Researcher: The binder covers two helices and a neighbouring strand on its target, a plasmid stabilization protein from Verrucomicrobiota.

The target sequence is: MKIEWSTQARRDLKAIHDFIGRDSEHYAKLQVERLISRVESAARMPSRGHRVHELMECDLREVHEGGYRIIYHHDAERFQVVTIIHMKQRFTRRRLR

The starting minibinder is: SVDEIKRELAKLAGNKTFSELFDFVEDEAKKQGFSEEDKEELEDYVIALFSEFAALAAEEEEQ

Here is the predicted structure of the unmutated complex.
């Protein structure tokens, strides 16, 4: 299954790294590595992710890692990371750029 | 070229952070006029490098 990163998801990875890195580059690096690894494991069984309740009409799923929600879409050939947000953030359609 | 920048990223990854590598890609894309597709390819390469780092770290802990 091919993993694709949306423009928003790439921005999110960098922003997460920078946010944590204010306090600890060590944990920033670990969190980014963990998020990437979690995406790869989710891509192996993409149907096991939870449906995203905020946008039930969209075929979006999520998995969790380190207090973050990895929101993705998949079909038979591709796994696309749509965005990565903190569990306390509200997910809205405006993040689907 | 994109391939030349990938080789530079692989060298820099030994001592640069994830954010610094993304900044390097942004700067090179501006200098060389890379398309958005080429820039995204380079960003994907950085992500792939960090995927490899995570895998190597897991193997070392098992030893």
């Amino acid at each position: 299954m091919k993993i694709e990163w949306s423009t928003q998801a790439r921005r999110d990875l960098k922003a997460i790294h920078d946010f944590i890195g204010r306090d600890s580059e060590h944990y920033a690096k670990l969190q980014v590595e963990r998020l990437i690894s979690r995406v790869e494991s989710a891509a192996r069984m993409p149907s096991r992710g939870h449906r995203v309740h905020e946008l039930m009409e969209c075929d979006l799923r999520e998995v969790h890692e380190g207090g973050y929600r990895i929101i993705y879409h998949h079909d038979a050939e591709r796994f696309q990371v749509v965005t990565i947000i903190h569990m306390k953030q509200r997910f809205t359609r405006r993040r689907l750029r | 070229s994109v391939d030349e920048i990938k080789r530079e990223l692989a060298k820099l990854a030994g001592n640069k952070t994830f954010s610094e590598l993304f900044d390097f890609v942004e700067d090179e894309a501006k200098k060389q006029g890379f398309s958005e597709e080429d820039k995204e390819e380079l960003e994907d390469y950085v992500i792939a490098l960090f995927s490899e780092f995570a895998a190597l770290a897991a193997e070392e802990e098992e030893q």

What holds them together?

Modeller: All structures and binding outcomes here are computed, not measured. Binder F18 and I47 cover a hydrophobic patch formed by target W5, L13, V32 and I36. Beside it, binder F22 lies against target R10 and K14. Binder D23 forms a salt bridge with that lysine, while binder E40, E43 and D44 pair with the arginine. Each mutant is compared with the template, the best design so far.

Researcher: How would you classify F22→W + D44→E + S51→F + F53→Y: enhancing, neutral or detrimental?

Modeller: Strongly detrimental to predicted affinity. Tryptophan enlarges the ring against target R10 and K14, and phenylalanine cannot make binder S51's hydrogen bond to target E40. The mutant has no reliable placement, so its new contacts are unknown.

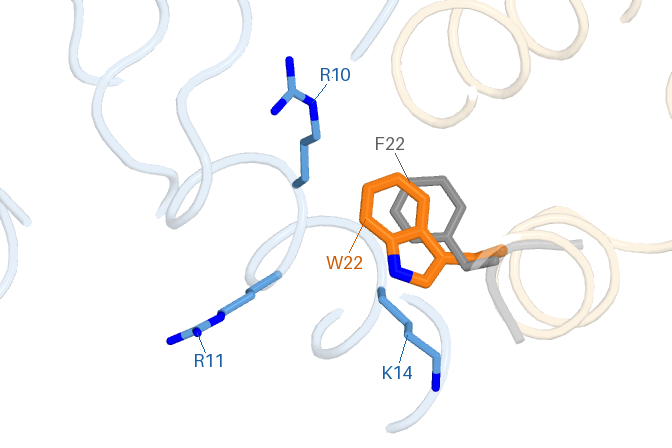
F22→W is laid onto the template's pose, with the old side chain gray, the new one orange, and target R10, R11 and K14 blue. Dashes in these pictures mark polar contacts in a single prediction; only those that persist from model to model count as bonds in the text.

Researcher: Is F18→T + S51→R + F53→V + A54→T likely to hurt the interaction?

Modeller: Yes, it is predicted to hurt badly, leaving no trustworthy complex. Binder F18 nestles against target L13, K14, H17 and V32. A small, polar threonine probably cannot fill that space, though the other mutations may contribute.

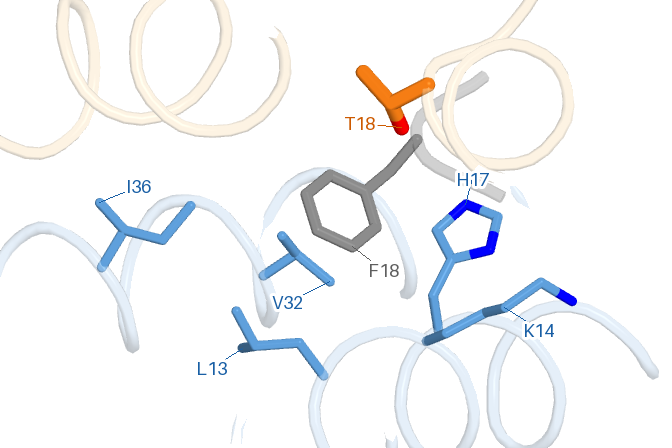
F18→T is overlaid on the template's pose among target L13, K14, H17 and V32.

Researcher: Does F18→Y + D23→S + E40→Y + A54→V improve on the template?

Modeller: No, it is a large predicted step backward, with uncertain docking. It adds a hydroxyl at the hydrophobic patch and removes acids paired with target K14 and R10, any of which might matter.

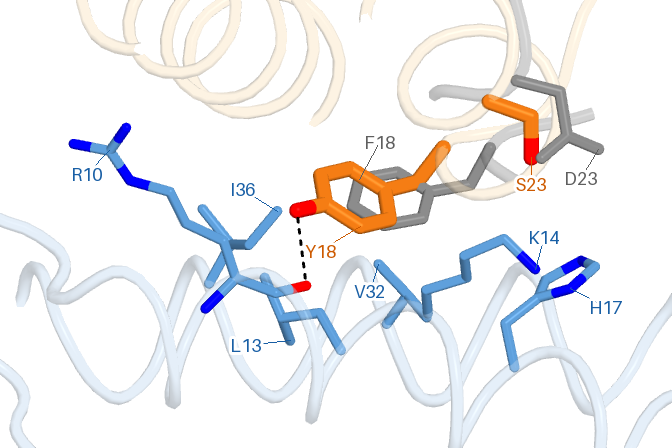
F18→Y + D23→S is shown with target R10, L13, K14 and H17.

Researcher: What is the effect of F18→L + S19→A + D23→T + F53→I?

Modeller: Very detrimental in the prediction, which settles on no dependable arrangement. Leucine is hydrophobic but smaller than phenylalanine. The binder also gives up S19, which hydrogen-bonds to target K14 and D18, and the charge of its own D23.

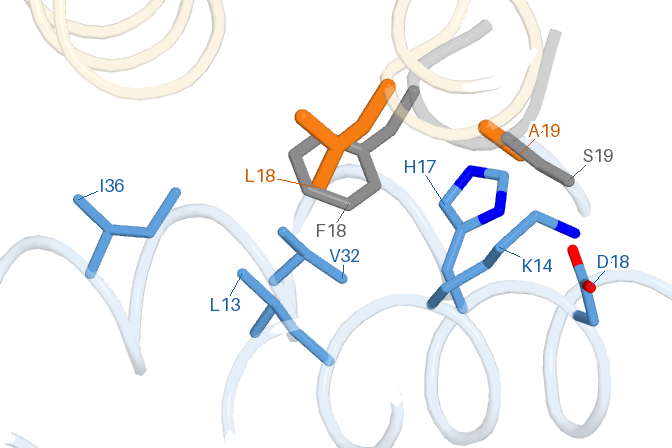
F18→L + S19→A appears beside target L13, K14, H17 and D18.

Researcher: Would S19→N + E40→Q + S51→N + F53→E weaken binding?

Modeller: Yes, modelled binding is far worse, and the binder's position is unclear. Both serines hydrogen-bond to target acids. Asparagine can do that too, but its extra length may not fit.

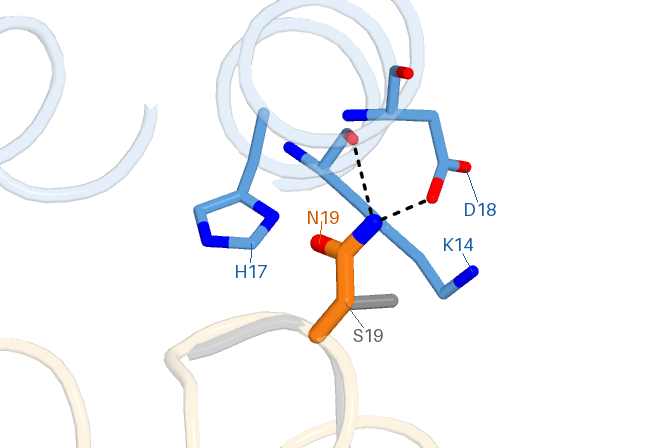
S19→N is shown near target K14, H17 and D18.

Researcher: Is F18→L + D23→E + A54→D an improvement?

Modeller: No, a major predicted setback, with no credible pose. Binder A54 rests against target E33, so aspartate there might be repelled. Trimming binder F18 and lengthening the acid facing target K14 could also cost.

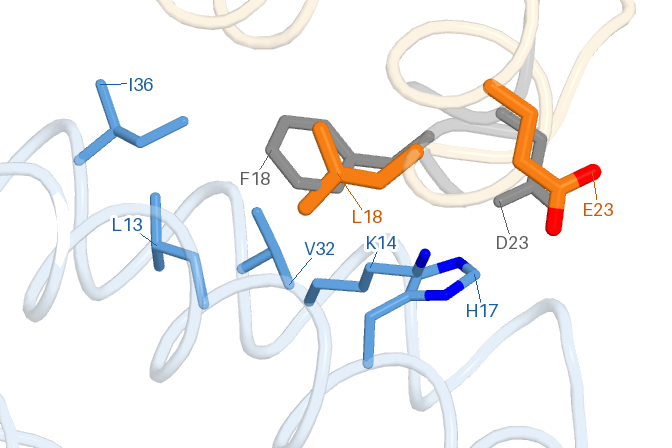
F18→L + D23→E is drawn with target L13, K14, H17 and V32.

Researcher: How does F18→P + F22→Y + E40→R + F53→M classify?

Modeller: As severely detrimental to computed binding, with the contacts unresolved. Proline may distort the binder's second helix, and arginine puts a positive charge where an acid faces target R10.

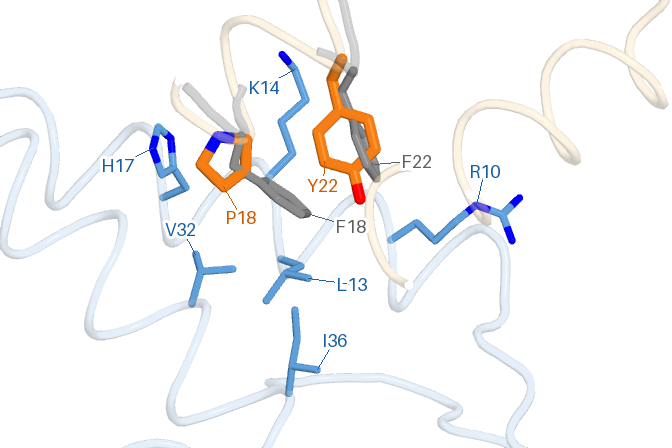
F18→P + F22→Y appears with target R10, L13, K14 and H17.

Researcher: Does F18→P + E43→V + F50→L + S51→R harm the interaction?

Modeller: Yes, substantial harm is expected, and no convincing complex emerges. The mutant discards the ring on the hydrophobic patch and an acid paired with target R10. Binder F50 only grazes target K29, E33 and I36, so its share is unclear.

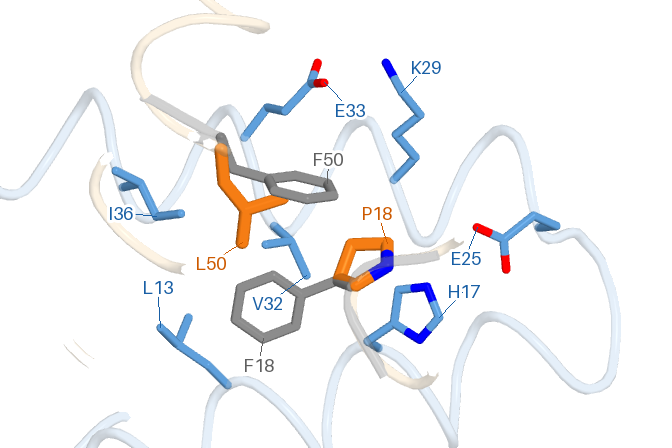
F18→P + F50→L is laid onto the template's pose near target L13, H17, K29 and I36.

Researcher: Is D44→Q + E52→P + F53→Q + E59→A better than the template?

Modeller: Yes, a predicted improvement, and it becomes the template. In the binder's third helix, Q44 trades aspartate's salt bridge with target R10 for contact with target W5 and a hydrogen bond to its backbone. A longer, neutral amide plausibly suits that strand.

At the start of the binder's fourth helix, P52 meets target E33 and S37, where glutamate has no lasting contact. Binder Q53 only brushes the target, and A59 makes no steady contact. Elsewhere, binder I47 gains contact with target R10, and binder E40 loses a hydrogen bond to target T7. No single mutation can be credited.

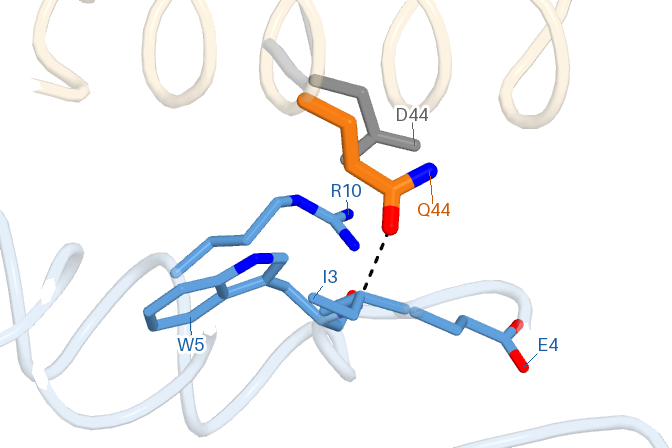
D44→Q is shown with target I3, E4, W5 and R10.

Researcher: Is E43→A + F50→W + S51→A + Q53→K enhancing, neutral or detrimental?

Modeller: Highly detrimental as modelled, without a reliable fit. The alanines cannot keep the salt bridge to target R10 or the side-chain hydrogen bond to target E40. Binder F50 now lies against target K29, where tryptophan may be too bulky.

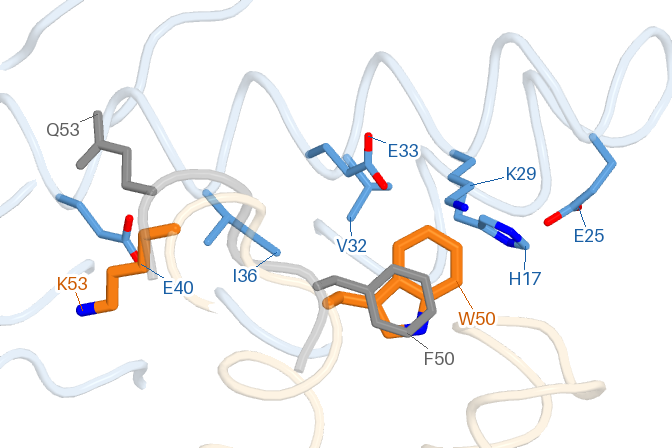
F50→W + Q53→K appears near target K29, E33, I36 and E40.

Researcher: Is F18→I + D23→R + Q44→A likely to hurt?

Modeller: Yes, predicted binding falls sharply. Binder I18 still touches target H17 and V32 but no longer reaches L13 or K14. Binder R23 loses the salt bridge to target K14, and binder A44 loses the hold on target W5. Binder S19, F22 and F50 shed contacts too, suggesting a broader loosening.

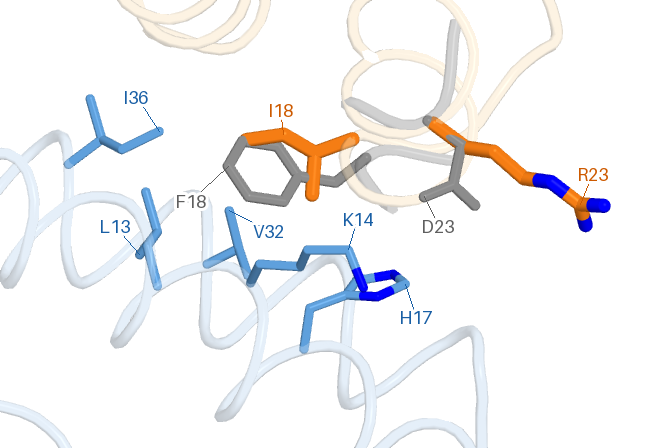
F18→I + D23→R is drawn with target L13, K14, H17 and V32.

Researcher: Does A13→V + Q32→R + E40→A improve on the template?

Modeller: Yes, it is predicted to be better, and all three mutations carry forward. The contacts don't explain why. Binder positions 13 and 32 have no stable target contact before or after, and binder A40 merely skims target R10, giving up a salt bridge that appears dispensable here.

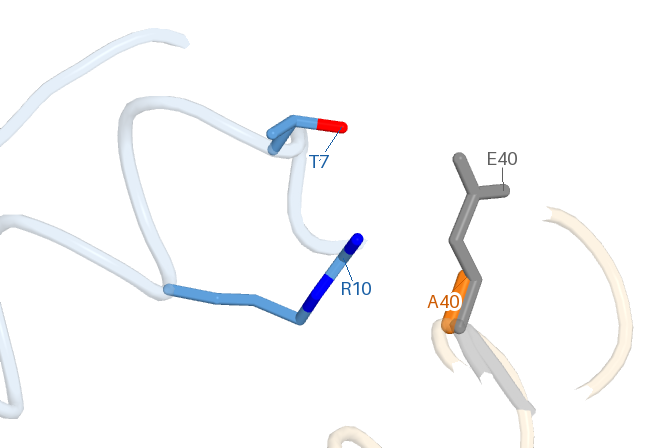
E40→A is shown beside target T7 and R10.

Researcher: How would you classify L9→I + T17→N + E62→L?

Modeller: About neutral for predicted affinity, so the template stays. Binder loop residue N17 keeps threonine's contact with target E25, adds a hydrogen bond to it and touches target H17. The other two positions stay off the interface. The extra bond may simply replace one with water.

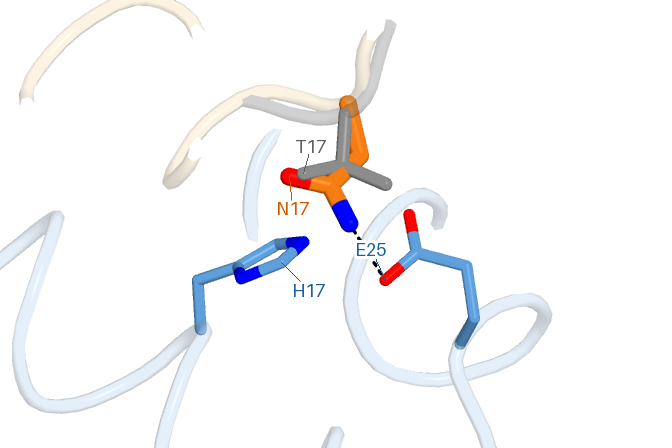
T17→N appears with target H17 and E25.

Researcher: Would F22→Q + E43→H + F50→K + S51→Y damage the interaction?

Modeller: Yes, heavily, in a prediction that cannot place the binder with confidence. Target R10 loses an aromatic neighbour and an acidic partner, while lysine beside target K29 could be repelled.

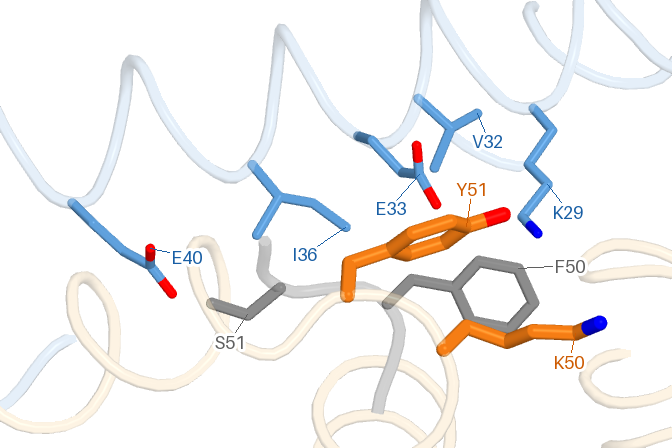
S51→Y + F50→K is overlaid on the template's pose near target K29, E33, I36 and E40.

Researcher: Is F22→Q + I47→L + P52→K a step forward?

Modeller: No, a long step backward in modelled binding, with no dependable pose. Binder I47 fits among target W5, R10, L13 and I36, and leucine's different branching may fit less well. Losing the rings of binder F22 and P52 could matter just as much.

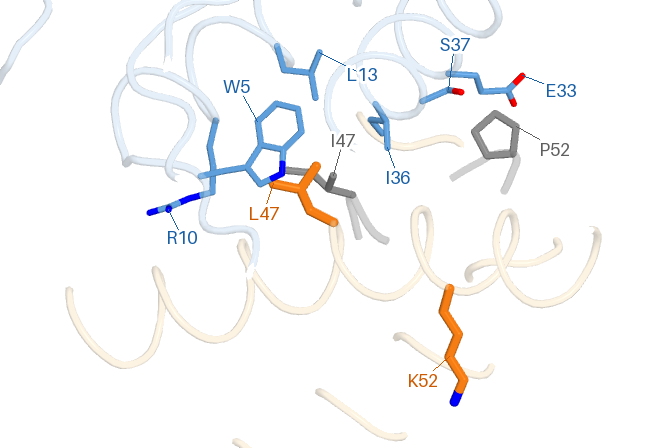
I47→L + P52→K is drawn with target W5, L13, E33, I36 and S37.

Researcher: What effect does F18→I + I47→Q + F50→I have?

Modeller: A strongly detrimental one on expected affinity, and the docking is uncertain. Both binder residues covering the hydrophobic patch change, one shrinking and one turning polar, which probably leaves it poorly covered.

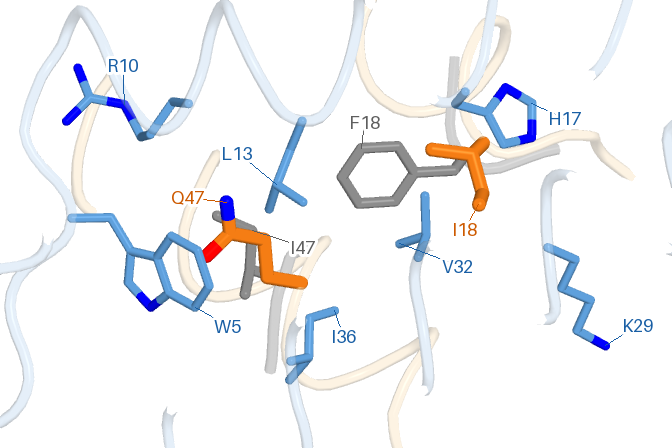
F18→I + I47→Q is laid onto the template's pose among target W5, L13, V32 and I36.

Researcher: Does Q44→M + F50→K + S51→K hurt binding?

Modeller: Yes, the predicted loss is large. Binder M44 rests on target E4, and its side chain cannot replace glutamine's hydrogen bond to target W5. Binder K50 leaves target K29, and binder P52 leaves target E33. Binder K51 turns the hydrogen bond with target E40 into a salt bridge, apparently without compensating.

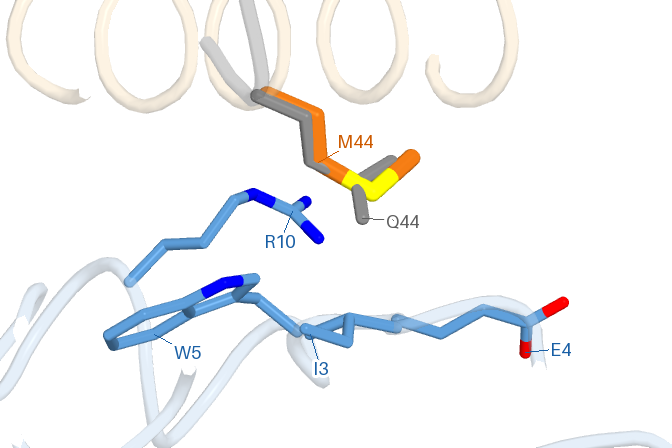
Q44→M is shown with target I3, E4, W5 and R10.

Researcher: Is A40→Q + E43→W + F50→Y an improvement?

Modeller: No, it is predicted to be far worse despite new contacts. Binder Y50 reaches target E33 as well as K29, but binder W43 lies against target R10 without a salt bridge. Binder Q40 takes over the backbone bond to target W5, while binder Q44 shifts to the backbone of target I3. That rearrangement along the strand may be unfavorable.

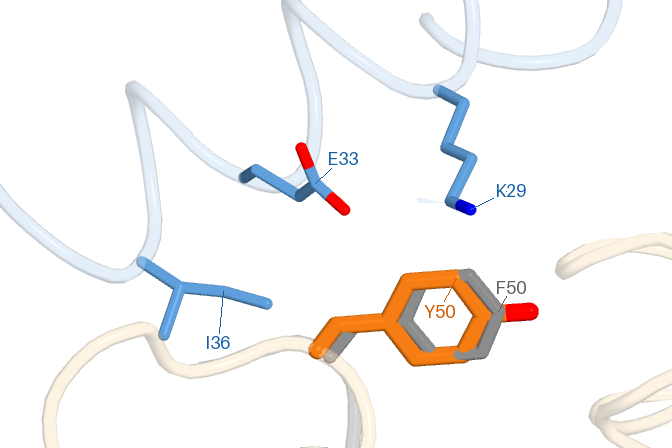
F50→Y appears beside target K29, E33 and I36.

Researcher: Is F18→L + A40→Y + S51→H + P52→N enhancing, neutral or detrimental?

Modeller: Very detrimental to computed binding, with no well-defined complex. Leucine may underfill the space by target L13 and V32, while replacing binder S51 and P52 could disturb the turn facing target E33, S37 and E40.

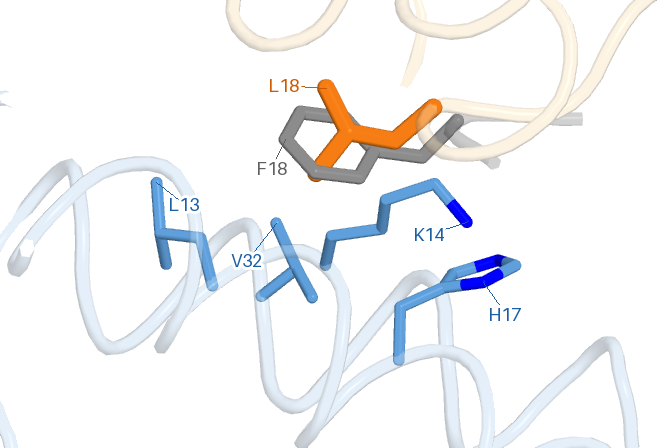
F18→L is drawn with target L13, K14, H17 and V32.

Researcher: Which design comes out best overall?

Modeller: The predictions favor the one carrying A13→V + Q32→R + E40→A + D44→Q + E52→P + F53→Q + E59→A. It ranks above the start, and its interface is confidently modelled.

Its sequence is: SVDEIKRELAKLVGNKTFSELFDFVEDEAKKRGFSEEDKAELEQYVIALFSPQAALAAAEEEQ

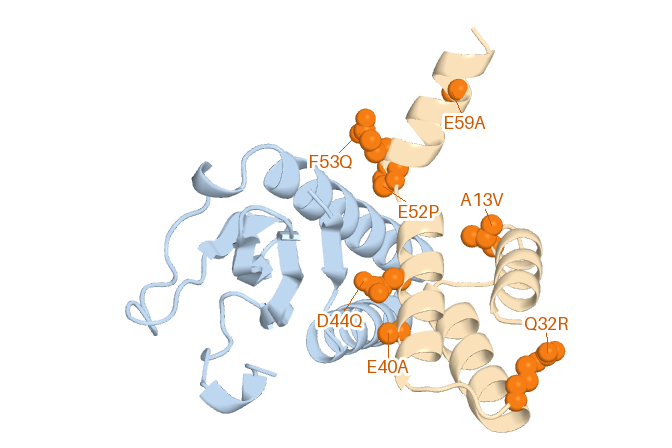
The final complex shows the target in pale blue and the binder in pale orange, with side chains that differ from the start as orange spheres.

Researcher: What does this target want from a binder?

Modeller: The predictions favor a hydrophobic centre, with binder F18 and I47 over target W5, L13, V32 and I36, flanked by binder F22 against target R10 and K14 and binder F50 against target K29. Around it, they favor acids at binder 23 and 43 for target K14 and R10, and small hydrogen-bonding serines at binder 19 and 51 for target D18 and E40. Binder Q44 on the target strand and binder P52 on the target helix are favored as part of a group, while binder 40 needs no acid.

Because the mutations come in combinations, each preference is an inference. On that evidence, avoid shrinking the hydrophobic centre or making it polar, enlarging the serines, or removing the charges at binder 23 and 43, and don't assume that an added contact improves predicted binding.